# Fitting a nanobody to an ArsR family regulator

How does a binder fit a patch of helices and loops where greasy, acidic and basic side chains lie together? Covering nonpolar surface is generally favorable, but taking water from a charged group is costly unless a partner replaces it. Here the patch belongs to an ArsR family transcriptional regulator from Alphaproteobacteria, and the binder is a nanobody.

Target: MTADSAFLAHLKEDRRLVVLRLLKEAGGSANDSILEVGLQQLGHRRGLTREVVRTELEWLKERRLVTLEMFKDTVMVASITARGASVADGHEKVEGVKVPSIF

Starting nanobody: QVQLQESGGGLVQAGGSLRLSCTVSGRTLDDGIFGWFRQAAGKGREFVAAMQPRLGLAYHTDSVKGRFTISKDSAKNTMYLQMNSLKPEDTAVYYCAHSDDLDFFYDSEGSDNWGQGTQVTVSS

This is the structural model for those sequences.
Amino acid sequence: MTADSAFLAHLKEDRRLVVLRLLKEAGGSANDSILEVGLQQLGHRRGLTREVVRTELEWLKERRLVTLEMFKDTVMVASITARGASVADGHEKVEGVKVPSIF
Amino acid sequence: QVQLQESGGGLVQAGGSLRLSCTVSGRTLDDGIFGWFRQAAGKGREFVAAMQPRLGLAYHTDSVKGRFTISKDSAKNTMYLQMNSLKPEDTAVYYCAHSDDLDFFYDSEGSDNWGQGTQVTVSS
Repeated sequence: MTADSAFLAHLKEDRRLVVLRLLKEAGGSANDSILEVGLQQLGHRRGLTREVVRTELEWLKERRLVTLEMFKDTVMVASITARGASVADGHEKVEGVKVPSIF
Repeated sequence: QVQLQESGGGLVQAGGSLRLSCTVSGRTLDDGIFGWFRQAAGKGREFVAAMQPRLGLAYHTDSVKGRFTISKDSAKNTMYLQMNSLKPEDTAVYYCAHSDDLDFFYDSEGSDNWGQGTQVTVSS
């Protein structure tokens, strides 16, 4: 396995954790556009599009870490669940989400 | 302006350990991305490890994973690189670095801020 392949696998796991933390910082809910900007402002820009954000949000929904609602068929709103908050804090582990480092 | 000062380098036998320090001023370690690069004689700088503490993220290049650990002490605004099981190929000048862009650490593009470096020499 090359270093680039390992980096790409970790990138998705990192972004999933960042999304959960951004939702917590936003008071529990945010739309896909706000999450995209938040990821970019935190230096997570490589290959990031609104469609990528939506794909990661659907992945998180499938694992019951968020709930999703479409507003006017054009805006996806994500809300963090209690399980999602537990994962974001490192109190629960879910395969595919980066385990936070303690610094 | 961010200022970075490395210390803790030296001569050590293979299998030994060293801890490098990077004292940061002008910015808290909780803001941005901080890390370590190294440069062996006659070679380019290469990424070693980085952290984004606000997000709970840490990264290590494959050749040091399991042997080197990046950490911090927020009270001293100091980043550390704990280097265990050192090998002669780890011999290099080690630099701490700062950036607000994660791509700097992935793509090795441009330097926002670098320290002056500290020499690590691992003898066989």

None of these binders has been made or tested; all structures and binding effects are predicted. Numbering runs sequentially along each chain, not by an antibody scheme. Each round alters the template, the best design so far, in its binding loops (CDRs).

## Round 1

Problem: Does L102->I/F105->M, in CDR3, weaken or strengthen binding to the target?

Solution: It strengthens predicted binding, and this design becomes the template. The starting nanobody has no reliable placement, but binder I102 now rests against target G43 and H44, with a backbone hydrogen bond to G43. Binder M105 finds no lasting partner. This round cannot separate the two changes.

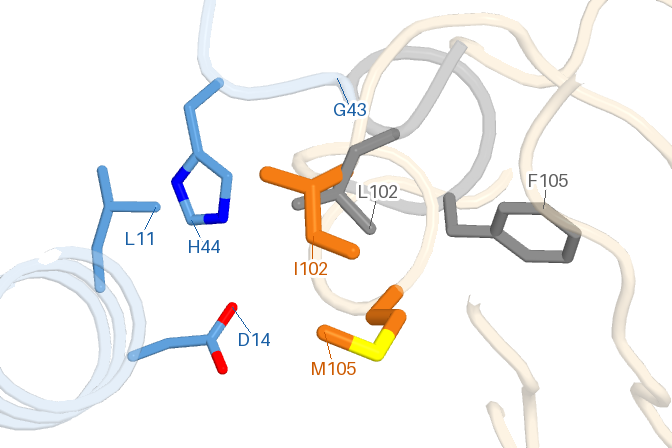
L102->I/F105->M near target L11, D14, G43 and H44, with old side chains gray, new ones orange and target residues blue. Only one of the repeated predictions is pictured each time, with dashes for its possible hydrogen bonds; a bond that most other predictions lack is treated as absent in the text.

## Round 2

Problem: Can you tell me if G110->Y, in CDR3, compromises binding?

Solution: It doesn't; modelled binding strengthens, and the change is kept. Glycine makes no consistent contact, whereas tyrosine lies against target R46 and hydrogen-bonds to it. The added reach probably explains the gain.

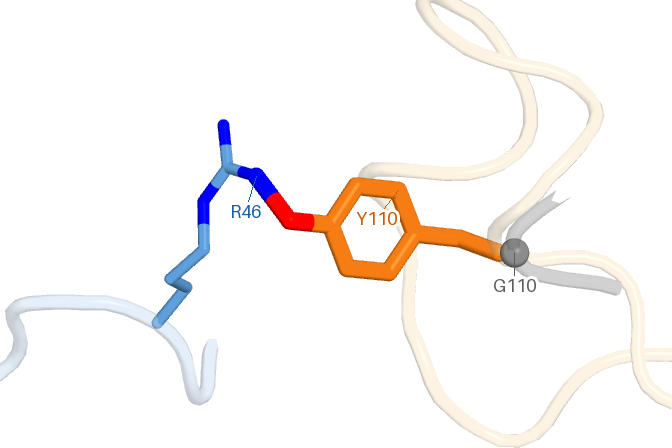
G110->Y beside target R46.

## Round 3

Problem: Does Y59->N/I102->T strengthen the binder's hold?

Solution: No, the predicted hold gets far weaker, with no reliable placement. In the template, CDR2's Y59 hydrogen-bonds to target D14 and touches K98, while binder I102 covers target G43 and H44. Smaller polar replacements may fill these spaces poorly.

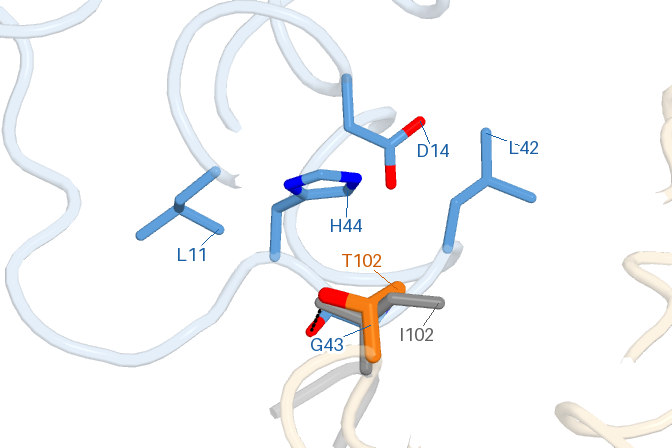
I102->T near target L11, D14, G43 and H44.

## Round 4

Problem: In what direction, if any, does A58->G/D100->E/D101->S move binding?

Solution: Downward, by prediction. In CDR3, E100 loses aspartate's hydrogen bond with target R45, while position 101 still only grazes target G43. CDR2's G58 gains a backbone bond to target K98 but gives up alanine's packing against S101 and F103. Either loss could matter.

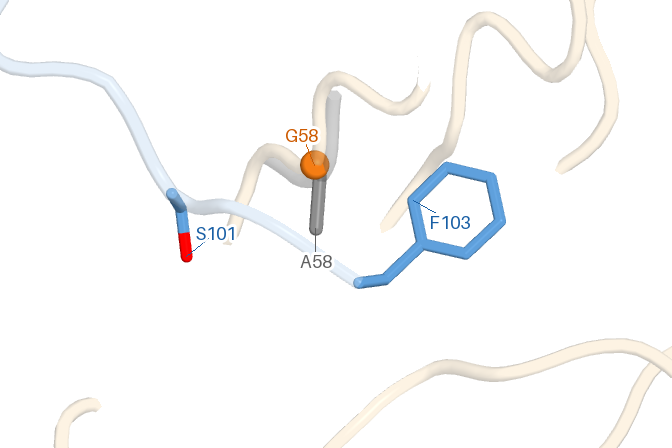
A58->G beside target S101 and F103.

## Round 5

Problem: Does Y59->F/Y106->N weaken or strengthen binding?

Solution: It greatly weakens computed binding, and no convincing complex emerges. Phenylalanine lacks the hydroxyl suited to bonding with target D14, and asparagine removes the CDR3 ring lying against target F7 and H10. Either or both may be responsible.

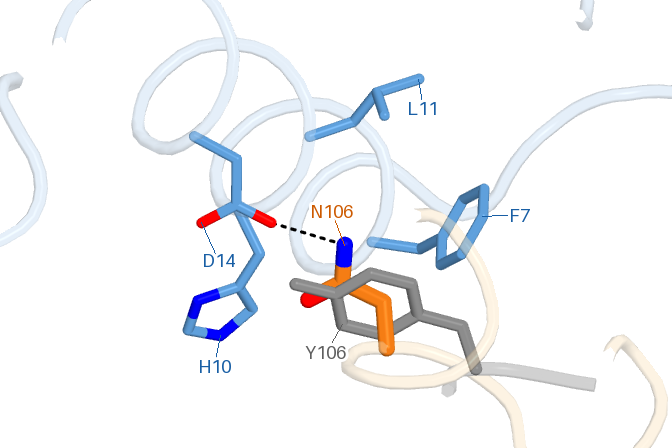
Y106->N near target F7, H10, L11 and D14.

## Round 6

Problem: Does A58->M/D100->M/I102->L compromise binding?

Solution: Yes, predicted binding suffers badly. Binder L102 keeps isoleucine's contacts, but positions 58 and 100 lose their hydrogen bonds to target S101 and R45, respectively. Binder G56 also loses its backbone bond to target F103, suggesting that CDR2 is unsettled.

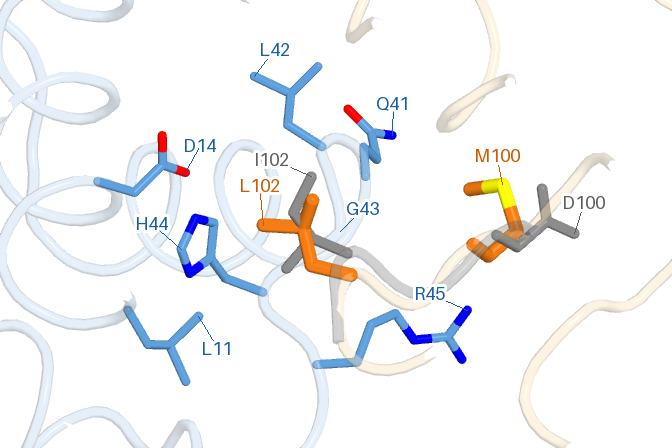
I102->L/D100->M near target Q41, G43, H44 and R45.

## Round 7

Problem: Does R54->N, in CDR2, strengthen the hold on the target?

Solution: No, modelled binding gets far weaker, and the placement becomes uncertain. Arginine forms a salt bridge with target E25, hydrogen-bonds to Q41 and leans on L42. Asparagine is probably too short to span this patch.

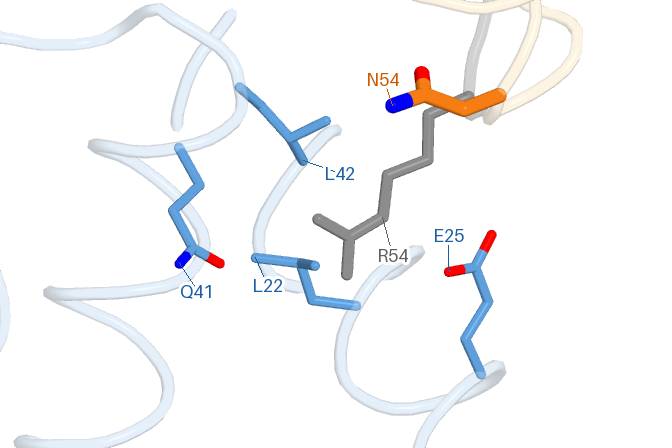
R54->N near target E25, Q41 and L42.

## Round 8

Problem: Which way, if any, does R54->Y/D101->N move binding?

Solution: Predicted binding stays about level, so the template stands. Binder Y54 loses the links to target E25 and Q41 but still covers L42, while binder N101 only brushes the target. Bulk may matter more than charge at position 54, though the second change clouds that inference.

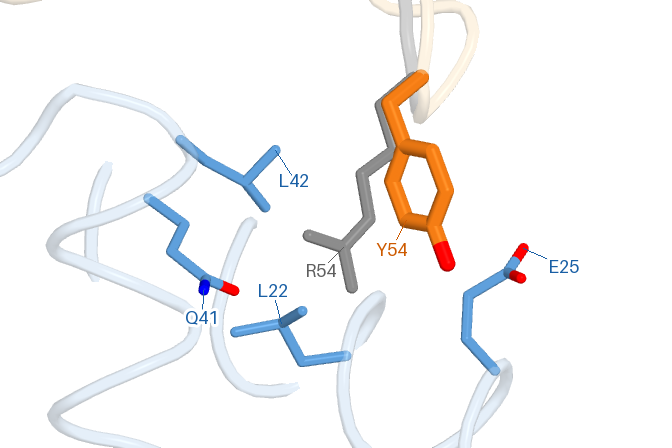
R54->Y near target E25, Q41 and L42.

## Round 9

Problem: Does L57->T, in CDR2, weaken or strengthen binding?

Solution: It weakens computed binding. Leucine sits against target L17, which the shorter, more polar threonine merely skims. Neighboring backbone bonds also change partners, so leucine may help position the loop.

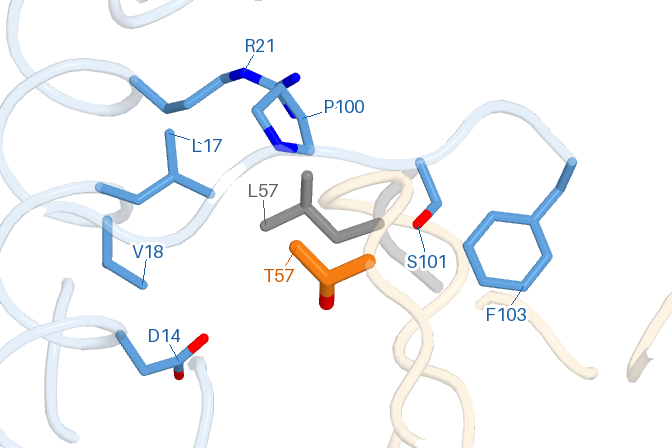
L57->T near target D14, L17, S101 and F103.

## Round 10

Problem: Can you tell me if I102->L alone compromises binding?

Solution: Yes, predicted binding declines. Both isomers contact target G43 and H44 and make the same backbone bond, so local contacts do not explain the preference. Elsewhere, binder A58 loses its packing against target F103.

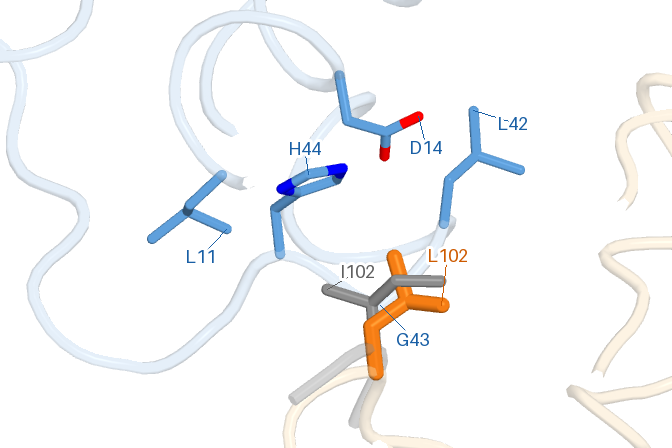
I102->L near target L11, D14, G43 and H44.

## Round 11

Problem: Does A58->S strengthen the binder's grip?

Solution: No, the modelled grip gets weaker. Serine adds hydrogen bonds with target K98 and S101 but no longer packs against S101. The new bonds may not repay the cost of stripping water from a hydroxyl.

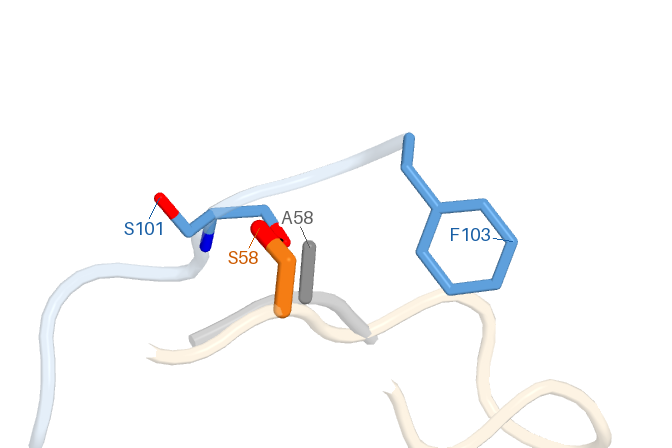
A58->S beside target S101 and F103.

## Round 12

Problem: In what direction, if any, does I33->F/Q52->R/Y106->D move binding?

Solution: Sharply upward in the prediction, and all three changes enter the template. CDR2's R52 keeps glutamine's hydrogen bond to the backbone of target L42 and adds a salt bridge with D14. Binder D106 leaves target H10, still touches F7 and pairs with R46, despite sitting near the target's like-charged D4. CDR1's F33, like the isoleucine before it, makes only glancing contact.

The binder also shifts: its L57 and A58 engage target K98, while its R54 leaves target E25 and L42. The new charge pairs plausibly help, but no single change can claim the gain.

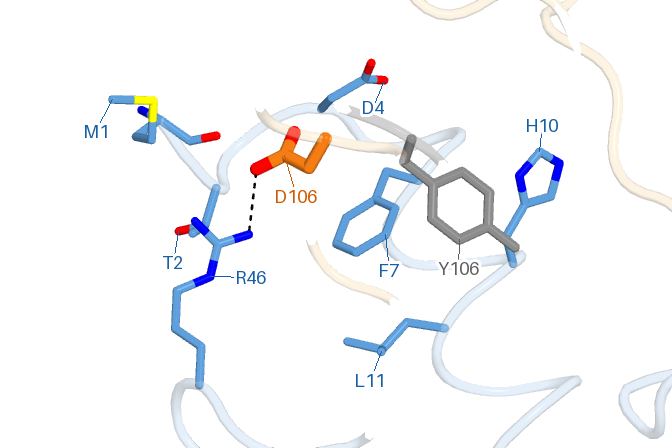
Y106->D near target D4, F7, H10 and R46.

## Round 13

Problem: Does M51->E/D101->E/D106->I weaken or strengthen binding?

Solution: It greatly weakens predicted binding, leaving no dependable placement. Glutamate puts a charge where CDR2's M51 meets the target's greasy I102, and isoleucine cannot keep the salt bridge to target R46. Both are plausible causes, while binder D101 has little contact to lose.

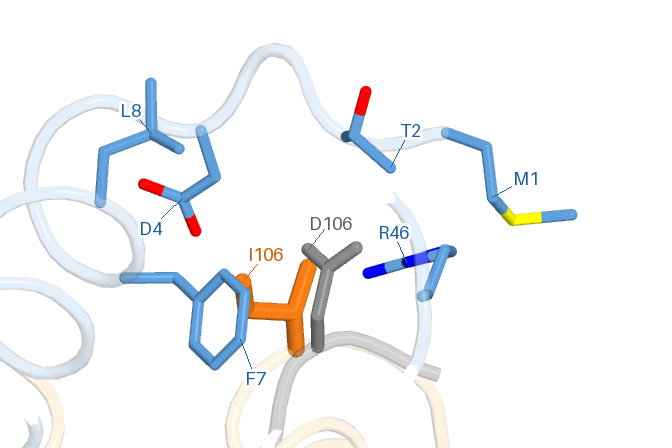
D106->I near target D4, F7 and R46, with the variant laid onto the earlier design's pose.

## Round 14

Problem: Does M105->L/D106->Y compromise binding?

Solution: Yes, computed binding falls steeply. In the current template, binder M105 lies against target F7 and H10, contacts that leucine fails to hold. Binder Y106 touches target F7 but forfeits the salt bridge with R46. Lost packing and lost charge pairing may both contribute.

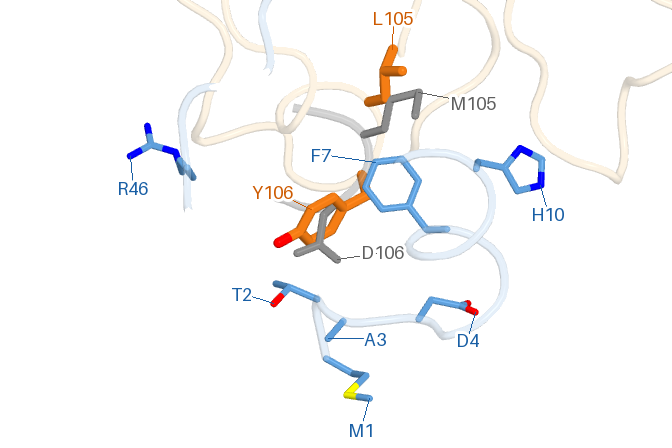
M105->L/D106->Y near target D4, F7, H10 and R46.

## Round 15

Problem: Does Y59->E strengthen the hold on the target?

Solution: No, predicted binding gets weaker. Glutamate gains a salt bridge with target K98, but loses tyrosine's packing against H10, D14 and K98. It also sets a negative charge beside target D14 in place of a hydrogen bond. These costs apparently outweigh the bridge.

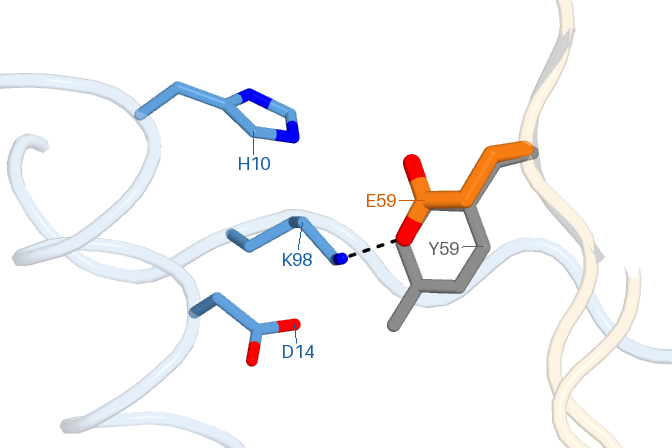
Y59->E near target H10, D14 and K98, with the old binder laid onto the new pose.

## Round 16

Problem: Which way, if any, does D103->R, in CDR3, move binding?

Solution: Far downward, as modelled. Arginine still touches target R46 and hydrogen-bonds to its backbone, but the salt bridge disappears. That points to charge as the important feature, although several CDR2 contacts also go.

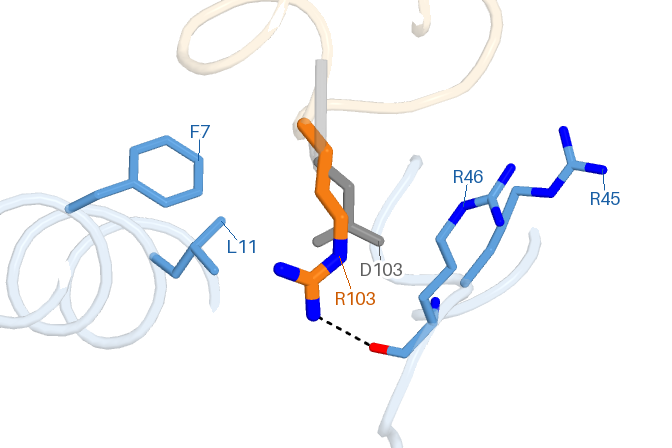
D103->R near target F7, L11, R45 and R46.

## Round 17

Problem: Does Y110->Q weaken or strengthen binding?

Solution: It weakens predicted binding. The binder's tyrosine now only grazes target R46, and glutamine has no stable partner, so direct contacts explain little. Binder M105 also loses target H10, hinting that the ring helps position CDR3.

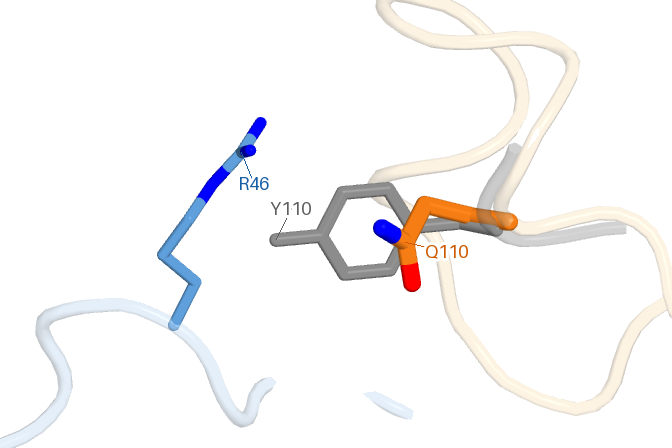
Y110->Q beside target R46.

## Round 18

Problem: Can you tell me if D100->L/Y110->F compromises binding?

Solution: Yes, severely, by prediction. Binder position 100 stays at the fringe and F110 actually packs against target R46, so local contacts do not account for the drop. The cause may be indirect: binder R52 loses packing against target D14, and binder M105 against target H10.

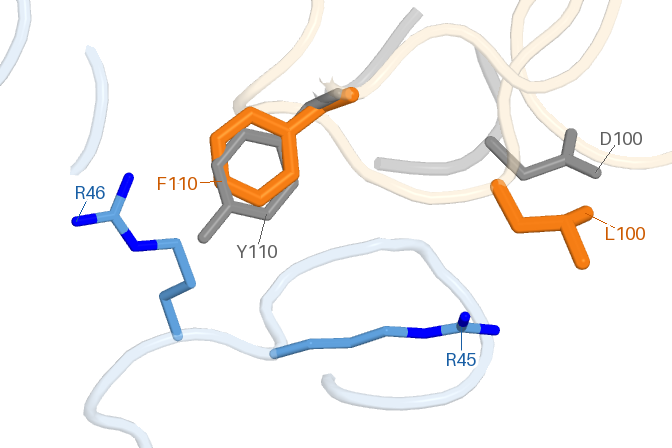
D100->L/Y110->F near target R45 and R46.

## Round 19

Problem: Does G56->R/D103->Y/D106->Y strengthen the binder's hold?

Solution: No, computed binding gets weaker. CDR2's R56 trades glycine's backbone bonds to target S101 and I102 for bonds to target F103 and new packing. Both tyrosines touch target F7, but neither can form a salt bridge with R46. The added surface seemingly fails to offset the losses.

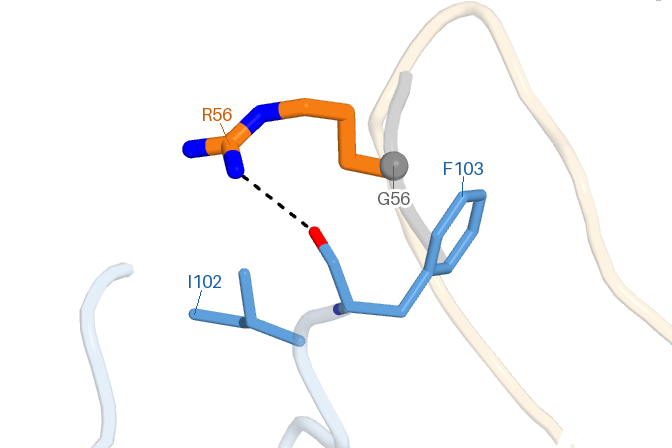
G56->R beside target I102 and F103, with the old binder laid onto the new pose.

## What does this target want from a binder?

The best design carries I33->F/Q52->R/L102->I/F105->M/Y106->D/G110->Y, from rounds 1, 2 and 12. It has a confidently modelled interface and is predicted to bind far better than the start.

Final nanobody: QVQLQESGGGLVQAGGSLRLSCTVSGRTLDDGFFGWFRQAAGKGREFVAAMRPRLGLAYHTDSVKGRFTISKDSAKNTMYLQMNSLKPEDTAVYYCAHSDDIDFMDDSEYSDNWGQGTQVTVSS

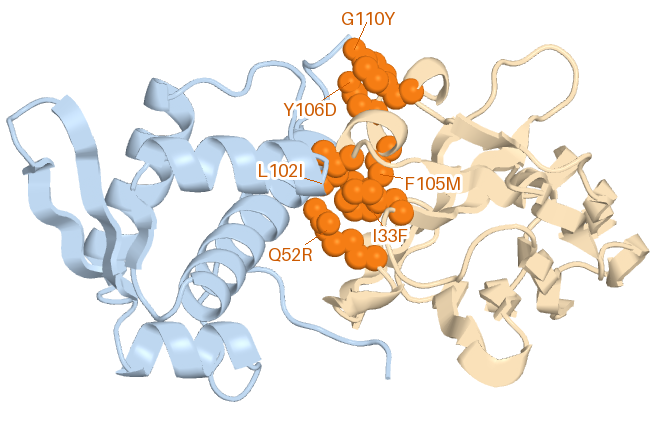
The whole final complex, with the target pale blue, the binder pale orange and side chains that differ from the start as orange spheres.

The predictions favor an interface carried by CDR2 and CDR3, with partners for two target charges. Target D14 meets a base at binder position 52 and a tyrosine at 59. Target R46 meets acids at binder positions 103 and 106, with the clearest evidence for 103.

Around these, they favor nonpolar side chains of particular shapes: binder I102 against target G43 and H44, binder L57 against target L17, and alanine at binder position 58. The binder's M51 and M105 also pack against the target, and its G56 bonds to the target's backbone, though these are only varied alongside other changes. At the edge, binder position 110 does better with tyrosine than with glycine or glutamine.

The predictions disfavor an acid at binder position 59, arginine at 103, and small polar replacements at 57, 58 or, in the earlier pose, 54. They also caution against gaining a hydrogen bond or salt bridge at the expense of existing packing.